Designing a nanobody against a MaoC-like domain protein

How can a binder grip a surface that mixes greasy side chains with exposed polar groups? The former need close nonpolar partners, while the latter need hydrogen bonds to replace the water they lose. This site on a MaoC-like domain-containing protein from Pseudomonadales poses both demands across helix, strand and loop.

Target: MSLVPITDPNLRESLLGSCYTACKLMDDESVRGFAEISGDTNPIHLDDDYASESRYKKRIAHGLLSASLFSGIFGTQFPGAGCVYAEQSLVFKRPVYIGDEVVATAELVSIDDSGQSLEFDTRCEVKGRRVLEGRAKVFIPKQR

Starting nanobody: EVQLVESGGGLVQAGGSLRLSCVASGITLGNSANAWYRQPPGNERDWVATIAGTTAKYADSVKGRFTVSRDNAKNTLYLQMNSLEPEDTATYYCWDYSGDIWGQGTLVTVSS

Predicted structure:
Amino acid sequence: MSLVPITDPNLRESLLGSCYTACKLMDDESVRGFAEISGDTNPIHLDDDYASESRYKKRIAHGLLSASLFSGIFGTQFPGAGCVYAEQSLVFKRPVYIGDEVVATAELVSIDDSGQSLEFDTRCEVKGRRVLEGRAKVFIPKQR
Amino acid sequence: EVQLVESGGGLVQAGGSLRLSCVASGITLGNSANAWYRQPPGNERDWVATIAGTTAKYADSVKGRFTVSRDNAKNTLYLQMNSLEPEDTATYYCWDYSGDIWGQGTLVTVSS
Repeated sequence: MSLVPITDPNLRESLLGSCYTACKLMDDESVRGFAEISGDTNPIHLDDDYASESRYKKRIAHGLLSASLFSGIFGTQFPGAGCVYAEQSLVFKRPVYIGDEVVATAELVSIDDSGQSLEFDTRCEVKGRRVLEGRAKVFIPKQR
Repeated sequence: EVQLVESGGGLVQAGGSLRLSCVASGITLGNSANAWYRQPPGNERDWVATIAGTTAKYADSVKGRFTVSRDNAKNTLYLQMNSLEPEDTATYYCWDYSGDIWGQGTLVTVSS
């Protein structure tokens, strides 16, 4: 499986602003599963009694669980298999509660002249409101 | 085997319309990036349109006349060409980024 650098200037320009999306319902099973694989068993995510006395008043999903959707976009949609997910910044804006549906969007904002370095504006929303945002850098390795 | 197969070309009078299809097999088009290119007789291959994710963009020479679309259930890329001009005469190729693969082309001839 081999992606190629995006060297055609017209193609590069035509890809700018393209948006790729993924959705996930943040149900109890998903949050408990993420706690297990990540090791983040903070009771704010897992314990109703603890969460009810917190500033959030209810259990919240891990911020990184929402951000993990960007990895699925890059690996399975665009650029797809073979890309290298190199950098990700994150600013968490609002909590995600159990039962919320998260919509992740990656928007292509730049491609360098070599066609190998791609930069995305990445964001997650619940009911149209921003819950996290950031930037990603993704590389397309040159084939040998 | 991975293939892209274009169809829908033919002879049409200026001002007419054609719809090109590109059916993919062995690869899923999905929401990735796909494009149409064209090669006029005796000339180099030119970019025509890109559909990537939810966004479509067009070369200035076809903007407003051509529309690119994708039907993921049929694994098919389309190019709707309206208000055709003799300068649109070319072999039209579809392209898939994820496989870096081209179709064999379909000839469009626009007569005056």

All structures and binding effects here are computed predictions, not measurements. Numbering runs sequentially along each chain. Swaps always name binder residues and are applied to the working design, the best so far, which changes only when a swap is kept.

1. Q: G53, in CDR2, grazes target C19 and Y20. May I ask whether G53I is bad news for binding? A: Yes, predicted binding falls sharply. No reliable complex emerges, perhaps because branched isoleucine crowds the site or strains the loop.

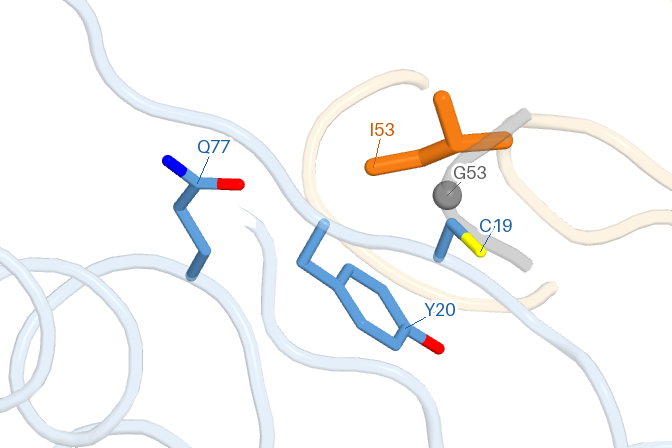
G53I near target C19, Y20 and Q77, with the old side chain gray, the new one orange and target residues blue. These views use one predicted model apiece and draw its polar contacts as dashes; the description keeps to bonds found in a majority of the models.

2. Q: S32, in CDR1, hydrogen-bonds to target Q77's backbone, and G99, in CDR3, brushes target M1. Is S32Y+G99L predicted to bind more strongly? A: No, far more weakly. Its placement is uncertain, and either larger side chain could be responsible.

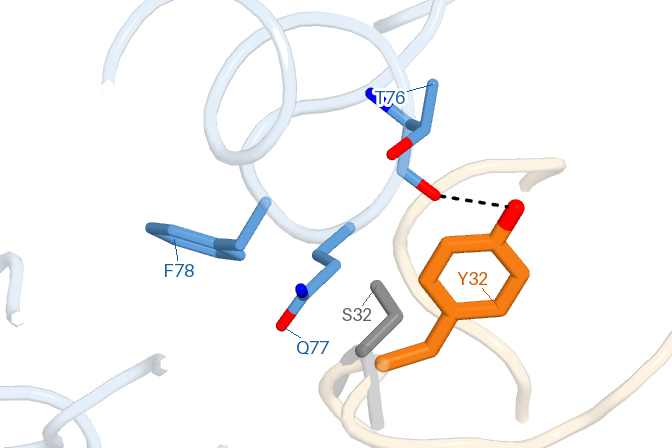
S32Y beside target T76, Q77 and F78.

3. Q: K57, in CDR2, bonds to the target backbone at E13 and L16 and touches target S14. Y97, in CDR3, lies against target L3, I6, F78 and P79 and bonds to target V4's backbone. Should I prioritize K57V+Y97F? A: No, predicted binding falls. Packing persists and F97 reaches target I140, but those hydrogen bonds vanish, a plausible cause.

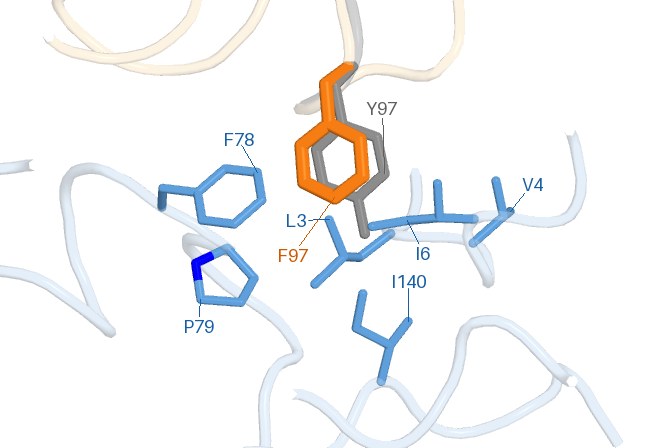
Y97F among target L3, V4, I6, F78, P79 and I140.

4. Q: T54, in CDR2, pairs backbone to backbone with target C19, while S98, in CDR3, skims target M1 through L3. What would you expect from T54P+S98E? A: Expect much weaker binding. The complex is poorly defined. Proline lacks an amide hydrogen and may spoil the pairing, though glutamate could also contribute.

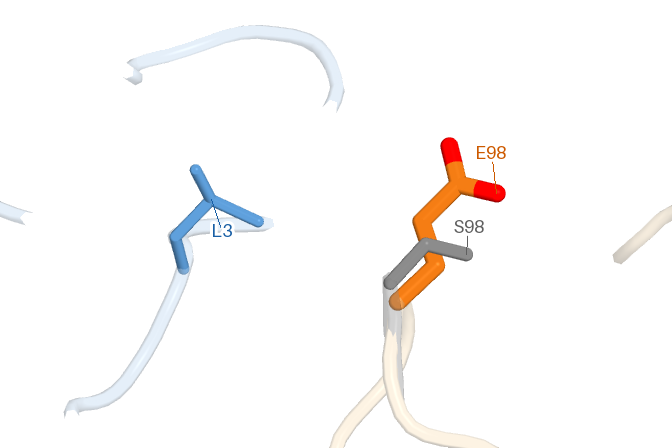
S98E beside target L3.

5. Q: N31, in CDR1, lightly contacts target Y20 and Q77, and binder S32 bonds to that glutamine's backbone. Does N31G+S32Y compromise binding? A: Yes, severely, in the prediction. No convincing complex forms. Suspicion falls on the recurring S32Y, though neither design isolates it.

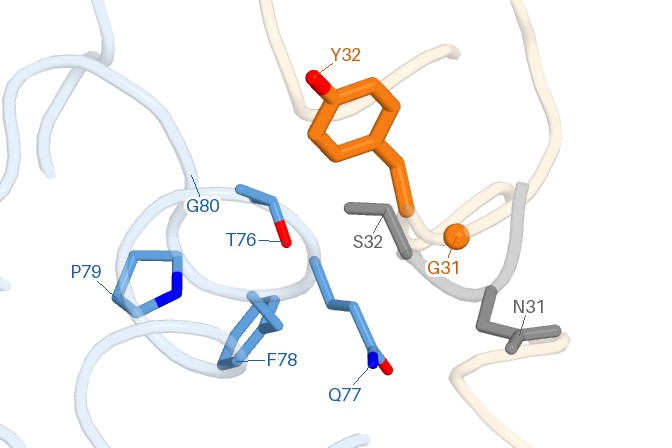
N31G+S32Y near target T76 through G80.

6. Q: T55, in CDR2, rests against target S18. Does T55Q retain less affinity than the working design? A: No, it is predicted to hold more, and is kept. Glutamine bonds to the target backbone at S14 and L16 and touches target G17 and S18. Its longer reach probably outweighs the loss of binder Y97's bond to target V4.

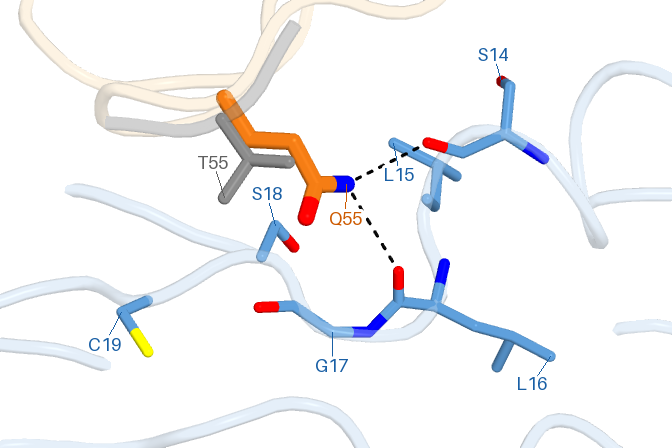
T55Q along target S14 through C19.

7. Q: K57 bonds to the target backbone at E13 and L16 and touches target S14. Is K57Q bad news? A: Yes, modelled binding weakens. Only the S14 contact remains, suggesting that shorter, neutral glutamine cannot stand in for lysine's charged tip.

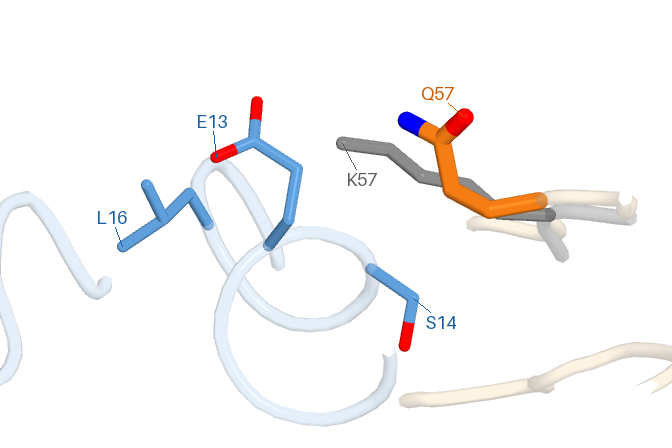
K57Q near target E13, S14 and L16.

8. Q: G53 scarcely meets target C19 and Y20. Is G53P predicted to bind more strongly? A: Yes, and it is kept. Proline settles against target Y20. Binder T54 and Q55 gain bonds to the target backbone at C19 and S18, although binder K57 loses its backbone bonds. The ring may brace the loop against the strand.

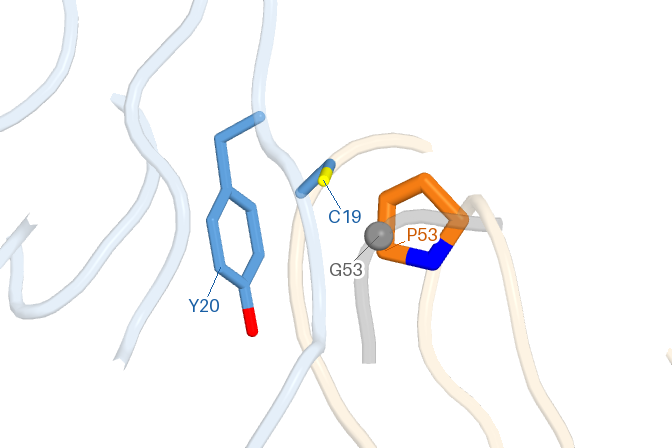
G53P beside target C19 and Y20.

9. Q: S32 bonds to target Q77's backbone, while T50, in CDR2, bonds to target S14 and touches target S14 and L15. Should I prioritize S32D+T50A? A: No, predicted binding plummets. No dependable placement is found. Both swaps remove a hydroxyl and one adds charge, any of which might matter.

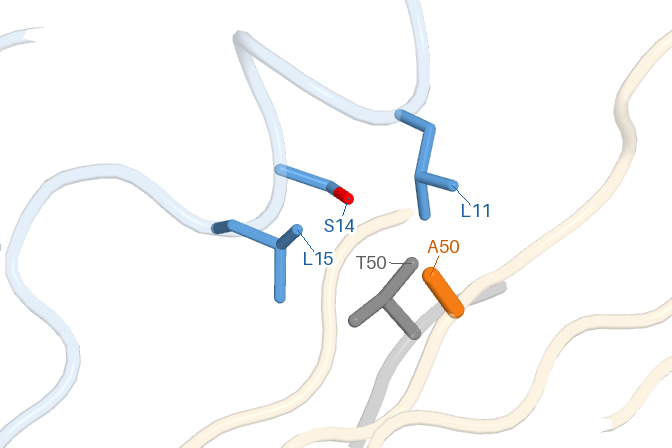
T50A near target L11, S14 and L15.

10. Q: Q55 bonds to the target backbone at S14, L16 and S18, and G99 skims target M1 through L3. What would you expect from Q55T+G99Y? A: Expect weaker binding. Y99 meets target M1 and binder K57 regains its bond to target L16, but T55 merely touches target S18. Losing glutamine's bonds is the likelier cause.

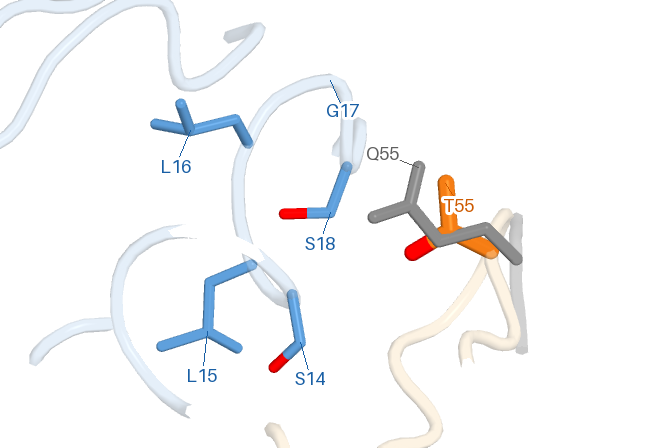
Q55T along target S14 through S18.

11. Q: G99 brushes the target's N-terminus, and D100, also in CDR3, leans on target V4. Does G99S+D100E compromise binding? A: Yes, it is predicted to. S99 remains peripheral and E100 still meets target V4, so the contacts leave the decline unexplained.

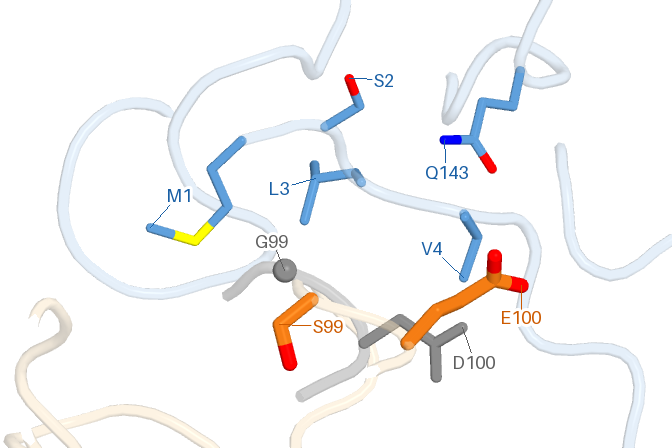
G99S+D100E near target M1 through V4 and Q143.

12. Q: A52, in CDR2, grazes target S18 and Y20, while D100 touches target V4. Does A52T+D100V retain less affinity? A: No, computed affinity rises, and both swaps are kept. T52 presses against target S18 and V100 against target S2. Binder S98 gains a backbone pairing with target V4, while binder Q55 loses its bond to target S18. A snugger fit in either loop could explain the gain.

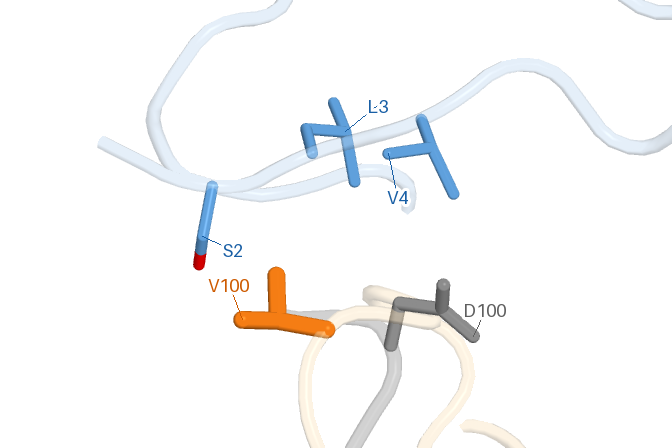
D100V beside target S2, L3 and V4.

13. Q: S98 now pairs with the backbone of target V4, which G99 only brushes. Is S98R+G99Y bad news? A: Neither good nor bad: predicted binding is comparable, so the working design stands. R98 meets target L3 and Y99 meets target M1, perhaps offsetting the loss of that pairing.

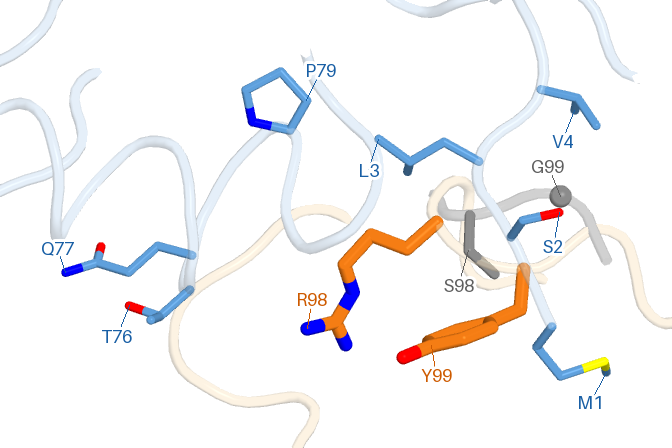
S98R+G99Y near target M1 through V4, Q77 and P79.

14. Q: A33, in CDR1, sits against target F78. Is A33K predicted to bind more strongly? A: No, far more weakly. No credible complex results, probably because a long, charged side chain fits poorly in this nonpolar spot.

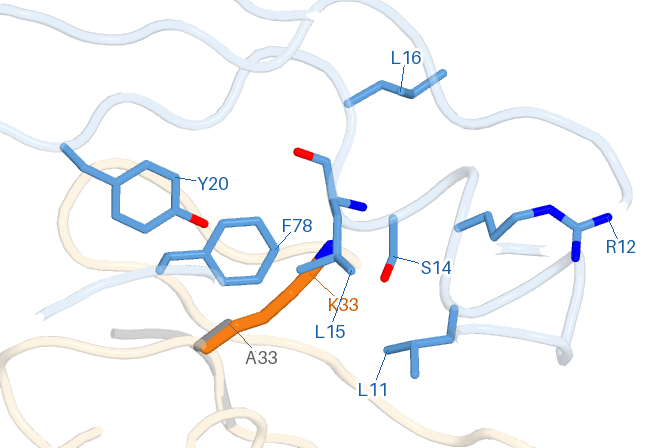
A33K, overlaid on the working design's pose, near target L11, L15, Y20 and F78.

15. Q: P53 rests on target Y20. Should I prioritize P53S? A: No, predicted binding drops. Serine bonds to target C19's backbone but gives up the packing, and binder S32 loses its bond to target Q77. The new bond apparently cannot replace proline's shape.

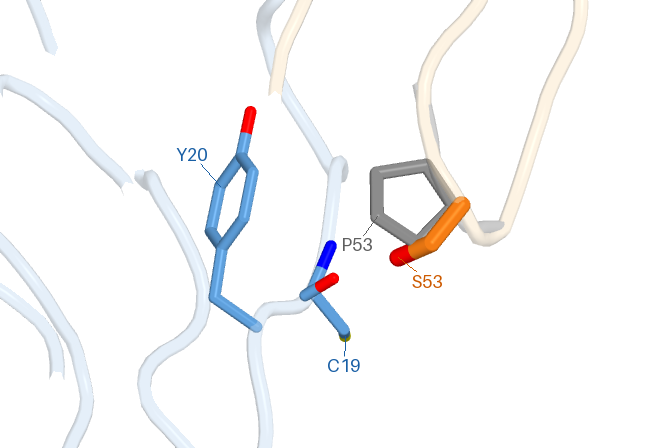
P53S beside target C19 and Y20.

16. Q: With P53 still against target Y20, what would you expect from P53Q? A: Expect far weaker binding. Glutamine bonds to target Q77, while binder S32 and S98 lose their bonds to the target backbone. As with isoleucine, extra bulk may disturb the fit.

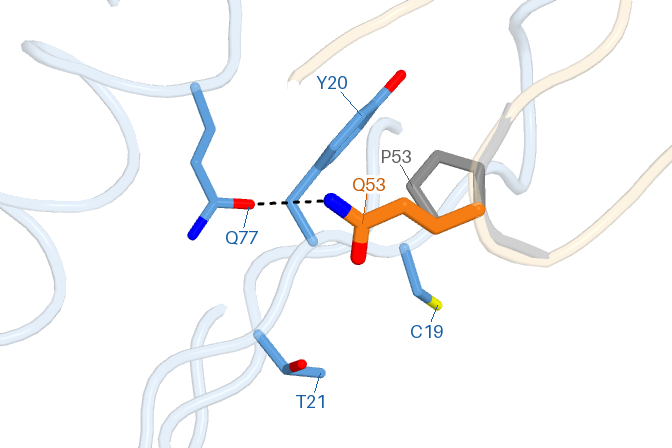
P53Q near target C19, Y20, T21 and Q77.

17. Q: T54 touches target C19 and bonds to its backbone, while Y97 spreads over target L3, F78, P79 and G80. Does T54S+Y97V compromise binding? A: No, it strengthens predicted binding, and both swaps are kept. S54 preserves threonine's contacts and V97 touches only target F78. Binder S98 and V100 lose their holds on target V4 and S2. These contacts do not explain the gain, and neither swap can be credited alone.

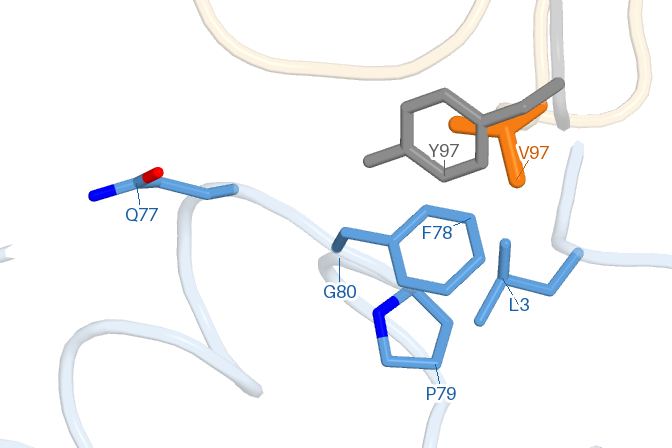
Y97V near target L3 and Q77 through G80.

The best design carries A52T+G53P+T54S+T55Q+Y97V+D100V. It is predicted to bind far better than the start, with a confidently modelled interface.

Final nanobody: EVQLVESGGGLVQAGGSLRLSCVASGITLGNSANAWYRQPPGNERDWVATITPSQAKYADSVKGRFTVSRDNAKNTLYLQMNSLEPEDTATYYCWDVSGVIWGQGTLVTVSS

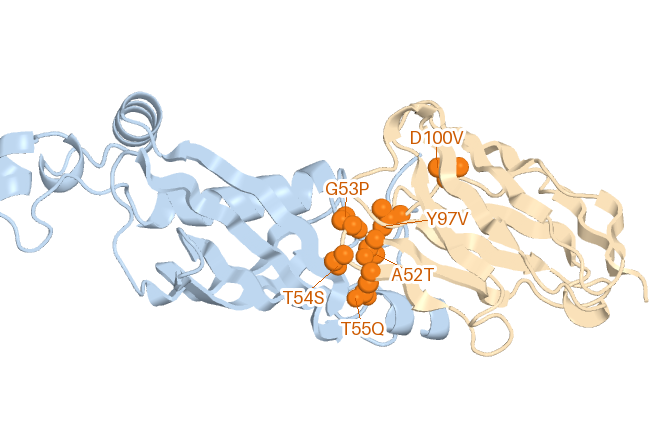
The final complex, with the target pale blue, the binder pale orange and side chains that differ from the start as orange spheres.

What does this target want? The predictions favor a CDR2 fitted to the target strand from G17 to Y20: compact, rigid proline at binder position 53, a small residue at 54 that can bond to the backbone, and glutamine at 55 to reach the backbone of target S14 and L16. Binder T52 with V100, and S54 with V97, are supported only as pairs.

Around this core, the favored model places small nonpolar A33 and V97 against target F78, and the hydroxyl-bearing binder residues S32, Y37 and T50 bond to target Q77, D8 and S14, respectively. Binder W47 and W95 cover the helix around target L11, though they and Y37 are untested.

The predictions argue against bulk at binder position 53, lysine at 33 and shortening K57 while its backbone bonds are intact. Less certainly, because the swaps come in pairs, they disfavor replacing S32 or T50 and putting proline at 54, and show no benefit from enlarging G99.